The target is an Arm DNA-binding domain-containing protein from Pseudomonas.

Target sequence: MANITDKAMKAKPGQTHKWMSEVAIWGHGSLLARITPSGDRLFYFQYTNETGKRYALPIGTYGAGDDSATMTLSDARQRAMELASLHKTGIKNIREHLESKETARIAARNAELARLDAERATAETS

Starting antibody Fv, numbered sequentially along each chain: VH: EVQLVESGAEVKKPGASVKVSCKASGYTDILKNFTWVRQAPGQGLEWMGWIDPKDGETNYAQRLQGRVTMTTDTSTSTAYMELRSLRSDDTAVYYCARELPFIPDDNGVEDVPWGQGTLVTVSS VL: DIQMTQSPSSLSASVGDRVTITCRASQSIYKELNWYQQKPGKAPKLLISAASRLQSGVPSRFSGSGSGTDFTLTISSLQPDDFATYYCQQTYSKYDTFGQGTKLEIK

Predicted starting complex, target first:
Amino acid sequence: MANITDKAMKAKPGQTHKWMSEVAIWGHGSLLARITPSGDRLFYFQYTNETGKRYALPIGTYGAGDDSATMTLSDARQRAMELASLHKTGIKNIREHLESKETARIAARNAELARLDAERATAETS
Amino acid sequence: EVQLVESGAEVKKPGASVKVSCKASGYTDILKNFTWVRQAPGQGLEWMGWIDPKDGETNYAQRLQGRVTMTTDTSTSTAYMELRSLRSDDTAVYYCARELPFIPDDNGVEDVPWGQGTLVTVSS
Amino acid sequence: DIQMTQSPSSLSASVGDRVTITCRASQSIYKELNWYQQKPGKAPKLLISAASRLQSGVPSRFSGSGSGTDFTLTISSLQPDDFATYYCQQTYSKYDTFGQGTKLEIK
């Protein structure tokens, strides 16, 4: 399968979904791209987890990459390489790993906000 | 739109084999497997396995190992499921589906397409 | 294989009722659970993937929840079109398995 190019990503949408792929790290994942009939241009990370199930994790939307709403092809390749590197270290269920980290991050942020509120309330009490 | 058209109903005797076809029309999609599921009359769904049309990799339910063979013909976008050494309890409707190997990334993705089902009756 | 046990096996309900169907896995399956709806003579239709992700075109009165071993499908206000048989399916292991089904009948 040929590597993904900006020319291919900018192709006119057809009547069906167009899929493209390129290997990130052999045996540890691939970058996928999809052009929908409606003109959406989407990136995924494809991997196989430890049970042998295959997944394609959505990672972003193709665009200029000048805000959080889009990512360039270079951004997508970098993200796919990061995820494939995690897979290579033995983390085979990438989706579960990322969701667990996000849950822990939110819990830590909420605990910090509660701590700061308690400190402020204590400081205001003579 | 993707349609899956399965072959017609079949009547078989115990010990025979059956080969059900499933033709996908309207597109080519490198990510989807052909998955087979059967349902005996009045019973629930039983997963049979899948085949990846890209490389021919298969994954069969343990209780069907040795009796089932799944193949594809990429030139015709057709999948086949062959079940051998038929018994009366193999009487069922056999469905094919094109399942993604991942959880859909947006809520606007259309449903997983299923064939209309193929009734296979095994009777002496 | 991972066994999936649905409860109840059948139930009768009226239009407008809130309906809850449960599915229990014999071991943890994280969130890798789908819910299907099947009407007589028709192929199954995927309603919910990944325990809680509502599929395109599925009414918002359907919702799913749970992780690990215990999962729930809820219909918040039952409509005539919802009378069907419902199946859960685990997709966590190499070998998928379905629950035995829950038949939802009009009362």

All structures and binding effects here are computed, not measured.

## Candidate 1

Heavy Phe102Thr removes a CDR-H3 ring that rests against target Trp19, Tyr55 and Ala56. The predicted hold on the target is looser. No reliable pose emerges, but threonine is probably too small and polar to cover this patch.

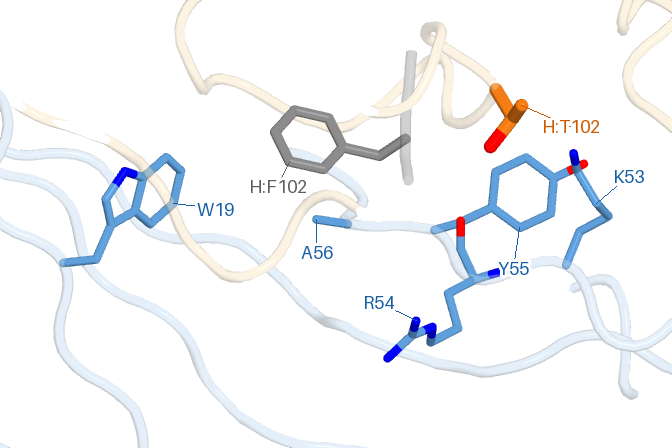
Heavy Phe102Thr laid onto the earlier pose near target Trp19, Tyr55 and Ala56, with the old side chain gray, the new orange and the target blue. Only one of the repeated predictions is pictured each time, with dashes for its possible hydrogen bonds; the text goes by what most predictions agree on, which may be fewer bonds.

## Candidate 2

In heavy Asn33Glu + light Ser93Tyr, the original asparagine has no stable contact, and the serine grazes target Thr51 and Lys53. The variant is predicted to associate about as readily as the running best, and is not kept. Although the pose shifts, the glutamate only brushes target Arg54 and the tyrosine Lys53, perhaps too lightly to matter.

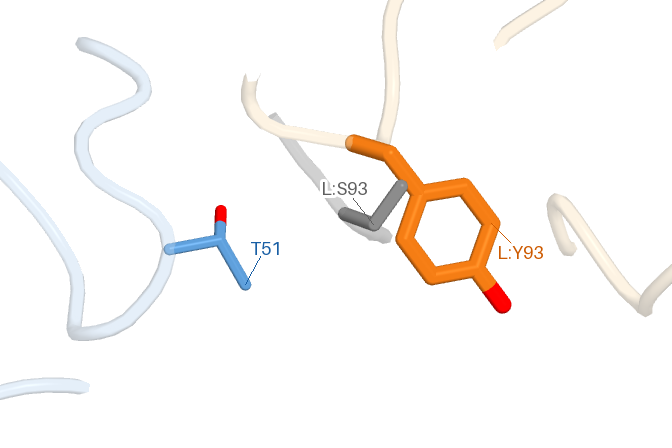
Light Ser93Tyr beside target Thr51.

## Candidate 3

Heavy Lys54Trp removes a CDR-H2 positive charge sitting near another, target Arg54. The short version: likely worse binding. Tryptophan meets target Ser21 and Arg54, but the binder moves, and the loss of contacts such as heavy Phe102 with target Trp19 may outweigh any relief from repulsion.

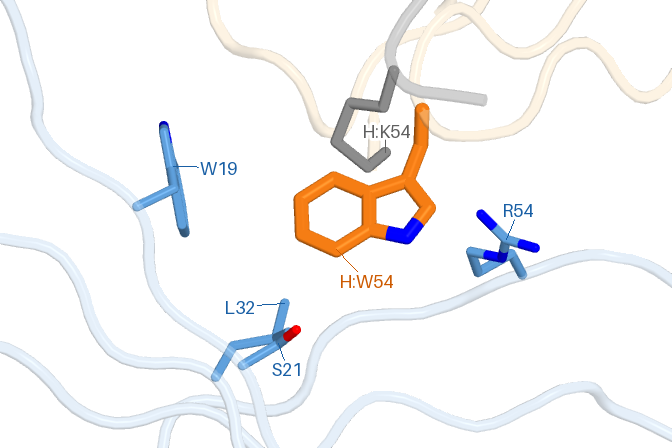
Heavy Lys54Trp in the new pose, near target Ser21 and Arg54.

## Candidate 4

Heavy Pro101Tyr + light Tyr92Trp replaces a proline lying against target Arg54 and a tyrosine with a backbone hydrogen bond to target Thr51. If both replacements are made, binding is likely to be poorer. The larger rings may not fit, but the pose is uncertain and neither can be blamed alone.

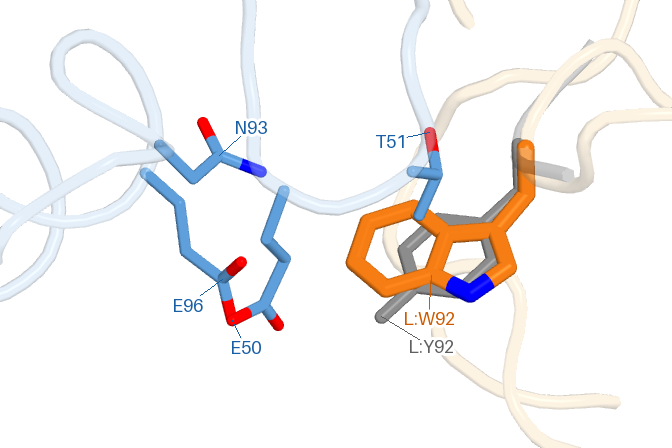
Light Tyr92Trp laid onto the earlier pose, near target Glu50 and Thr51.

## Candidate 5

Heavy Phe102Tyr adds a hydroxyl to the ring touching target Trp19, Tyr55 and Ala56. The modelled grip loosens, with no dependable pose. Since threonine also fares worse, this site seems to prefer a wholly nonpolar ring.

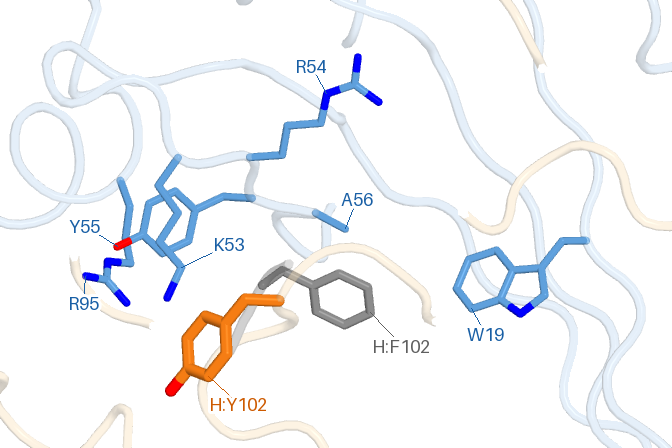
Heavy Phe102Tyr near target Trp19, Tyr55 and Ala56.

## Candidate 6

Heavy Val109Pro alters a CDR-H3 residue that just reaches target Arg34. This variant is predicted to associate more readily and becomes the running best. Proline makes no lasting contact itself, but in the shifted pose heavy Ile103 meets target Ala56, and light Tyr92 gains target Asn49 and Glu50. Proline restricts the backbone, so it may help by shaping the loop.

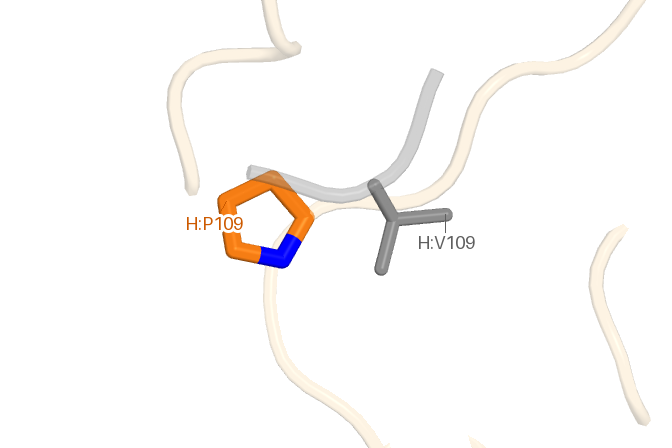
Heavy Val109Pro in the new pose, with no target residue close enough to draw.

## Candidate 7

Light Tyr92Asn replaces a CDR-L3 residue that now hydrogen-bonds to target Asn49, Glu50 and Thr51 and leans on the last two. In short, binding is likely far worse. No trustworthy pose results; asparagine can hydrogen-bond but presumably lacks the ring's packing surface.

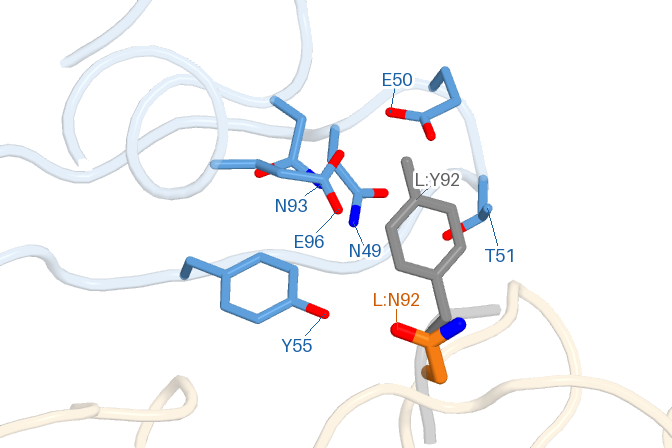
Light Tyr92Asn near target Asn49, Glu50 and Thr51.

## Candidate 8

Heavy Ile103Thr shortens a side chain nestled against target Tyr44, Ala56 and Pro58. With this replacement, binding is expected to be poorer. The pose shifts, and threonine touches target Tyr55 and pairs its backbone with Arg54 and Ala56, which apparently does not repay the lost hydrophobic packing.

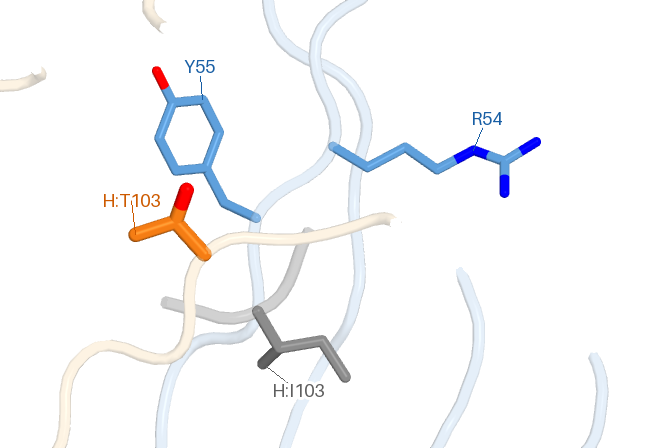
Heavy Ile103Thr in the new pose, beside target Arg54 and Tyr55.

## Candidate 9

Heavy Leu31Lys + light Tyr30Met changes a leucine on target Trp19 and a tyrosine that lies against target Glu96 and hydrogen-bonds to Glu99. The computed hold is far looser, and the binder cannot be placed reliably. A charge beside the tryptophan or the missing hydrogen bond could each contribute.

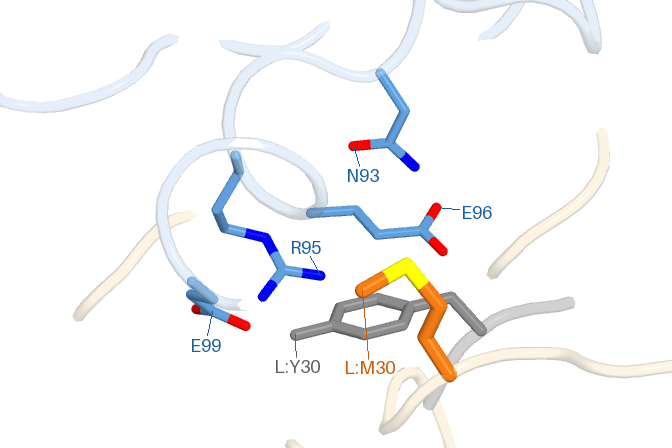
Light Tyr30Met near target Glu96 and Glu99.

## Candidate 10

Light Ser93Trp enlarges a residue now touching target Thr51. The variant is predicted to associate less readily than the running best. Tryptophan keeps that contact, but the pose moves and light Tyr92 loses its hydrogen bonds to target Asn49 and Glu50, a plausible cause.

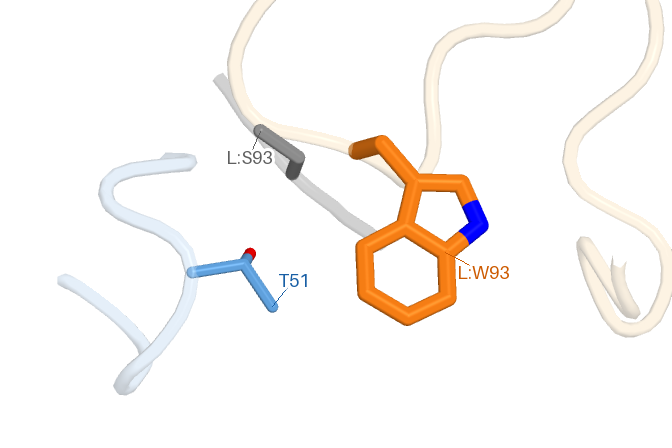
Light Ser93Trp beside target Thr51.

## Candidate 11

Light Glu32Leu removes a CDR-L1 carboxylate that forms a salt bridge with target Arg95 and a hydrogen bond with Tyr55. The short version: likely much worse binding. The pose is unresolved, but leucine's side chain can make neither bond, which probably explains the drop.

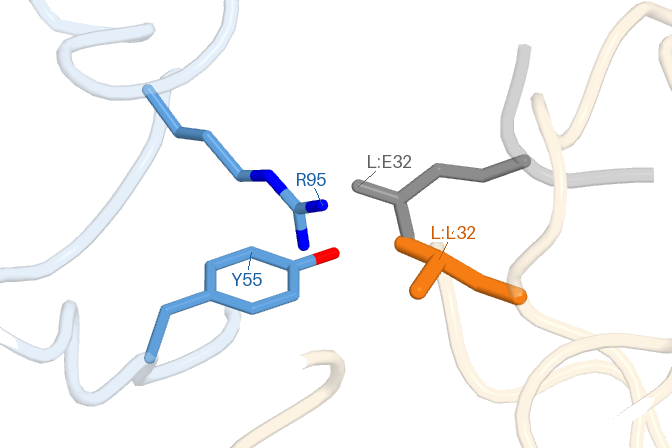
Light Glu32Leu near target Tyr55 and Arg95.

## Candidate 12

Heavy Gly108Glu adds a side chain at a CDR-H3 position with no persistent target contact. If it is made, binding is likely to be better, and it joins heavy Pro109 in the running best. The glutamate forms a salt bridge with target Arg34, the probable source of the gain, while heavy Ile103 trades target Ala56 for Tyr47 and Tyr55.

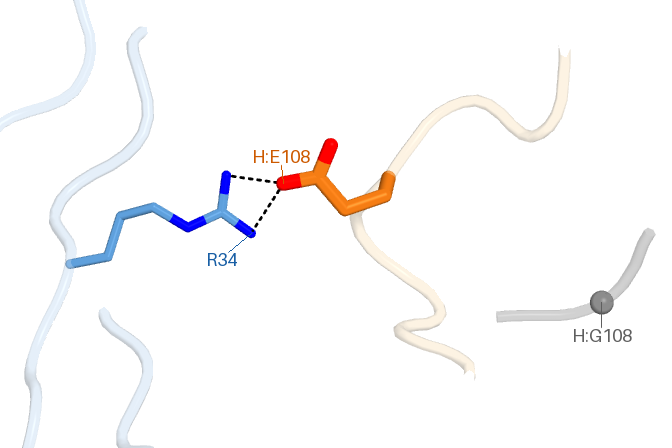
Heavy Gly108Glu in the new pose, beside target Arg34.

## Candidate 13

Light Ser93Met replaces a serine that now only skims target Thr51 and Lys53. The predicted hold is far looser. Methionine rests on Thr51, but the binder shifts and heavy Asp55 loses its salt bridge to target Arg54. That rearrangement may be responsible; size alone is no explanation, since tyrosine is tolerated here in candidate 2's pair.

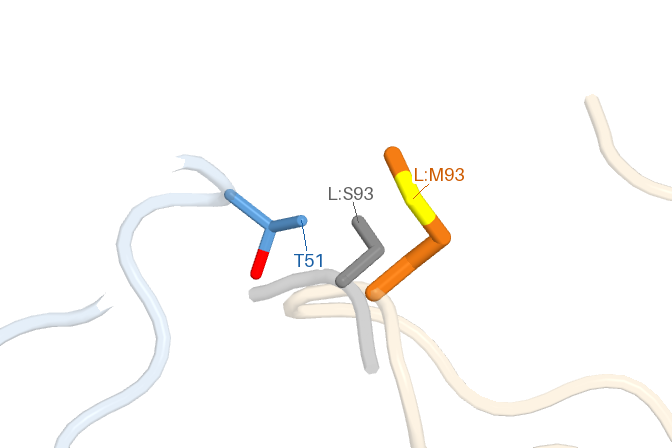
Light Ser93Met beside target Thr51.

## Candidate 14

Heavy Leu31Asn makes a CDR-H1 contact with target Trp19 polar. The variant is expected to associate less readily than the running best. Asparagine still touches the ring but probably suits it less than nonpolar leucine, and heavy Glu99 loses a salt bridge to target Lys53.

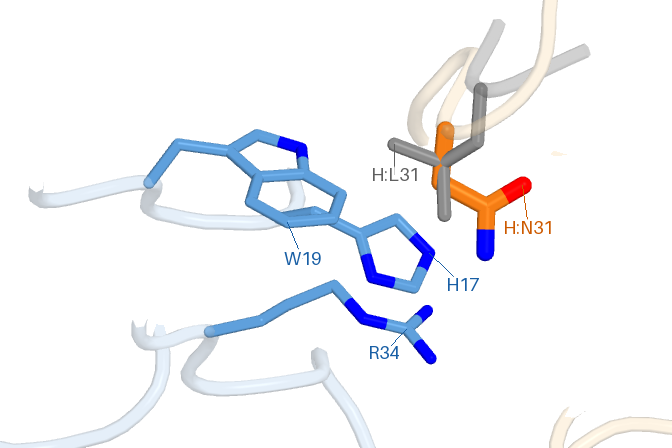
Heavy Leu31Asn near target His17, Trp19 and Arg34.

## Candidate 15

In light Tyr30Arg + Thr91Val, the original tyrosine contacts target Glu96 and Glu99, and the threonine has a backbone hydrogen bond to target Lys53. In short, binding is likely better, and both replacements are carried forward. The pose shifts, valine keeps the backbone bond, and arginine forms salt bridges with both glutamates despite nearby target Arg95. Charge pairing is a plausible reason, though neither replacement is tested alone.

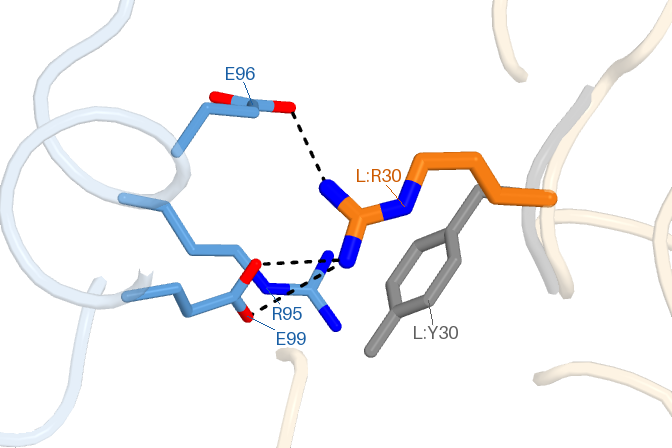
Light Tyr30Arg in the new pose, near target Arg95, Glu96 and Glu99.

## Candidate 16

Heavy Ile103Thr + Asp106Thr changes an isoleucine now against target Trp19 and Tyr44 and an aspartate salt-bridged to target Arg34. With both made, binding is likely to be far poorer. Heavy Thr103 has no stable contact, heavy Thr106 hydrogen-bonds to the arginine without pairing charges, and heavy Phe102 loses its backbone bonds to target Arg54 and Ala56. These losses may well add up.

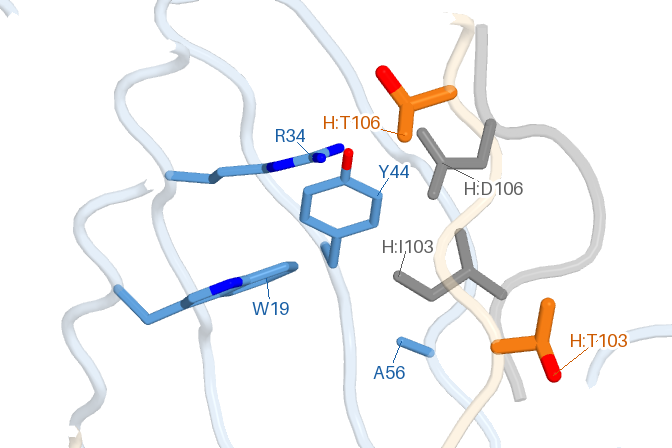
Heavy Ile103Thr + Asp106Thr near target Trp19, Arg34 and Tyr44.

## Candidate 17

Heavy Asp105Tyr + Pro109Lys replaces residues that graze target Pro58 and Arg34, respectively. The modelled hold is looser. Tyrosine lies against target Tyr55 and Arg95 and pairs its backbone with Ala56, while lysine makes a backbone hydrogen bond to target His17. However, heavy Glu108 loses its His17 contact and its backbone bond to Arg34, perhaps because the loop rearranges without proline, though either replacement could be responsible.

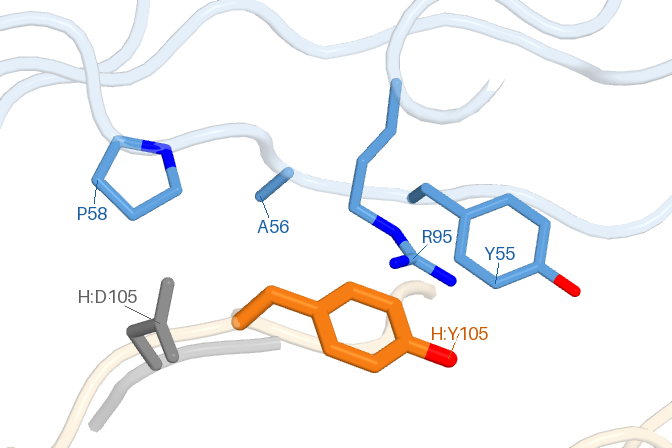
Heavy Asp105Tyr near target Tyr55, Ala56, Pro58 and Arg95.

## What the predictions favor

The overall best is candidate 15, carrying heavy Gly108Glu + Val109Pro and light Tyr30Arg + Thr91Val. It is predicted to bind far better than the starting design, with a confidently modelled interface.

Its sequence: VH: EVQLVESGAEVKKPGASVKVSCKASGYTDILKNFTWVRQAPGQGLEWMGWIDPKDGETNYAQRLQGRVTMTTDTSTSTAYMELRSLRSDDTAVYYCARELPFIPDDNEPEDVPWGQGTLVTVSS VL: DIQMTQSPSSLSASVGDRVTITCRASQSIRKELNWYQQKPGKAPKLLISAASRLQSGVPSRFSGSGSGTDFTLTISSLQPDDFATYYCQQVYSKYDTFGQGTKLEIK

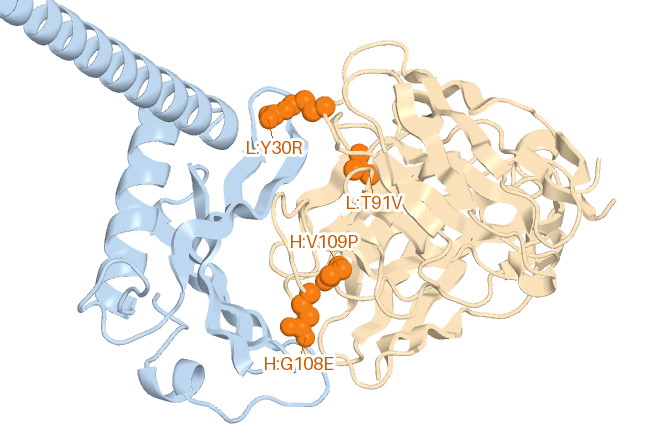
The final complex, with the target pale blue, the binder pale orange and side chains that differ from the start as orange spheres.

The predictions favor a CDR-H3 with a nonpolar centre. Heavy Phe102 pairs its backbone with the target strand at Arg54 and Ala56 and rests on Tyr55, flanked by heavy Pro101, Ile103 and Pro104. Heavy Leu31, Leu100 and Ile103 cover target Trp19, while heavy Pro109 seems to help indirectly.

Around this centre, they favor complementary charges: heavy Asp106 for target Arg34, heavy Asp52 and Glu57 for target Arg54, light Glu32 for target Arg95, and light Arg30 for target Glu96 and Glu99. Glutamate also suits heavy position 108, although in the final pose it hydrogen-bonds to target Arg34, Thr36 and Ser38 instead of forming a salt bridge.

They disfavor polar replacements at heavy 31, 102 and 103, loss of the acid at light 32, tryptophan at heavy 54, asparagine at light 92, and tryptophan or methionine at light 93. A new local contact often comes with losses elsewhere, so each replacement is best judged across the whole interface.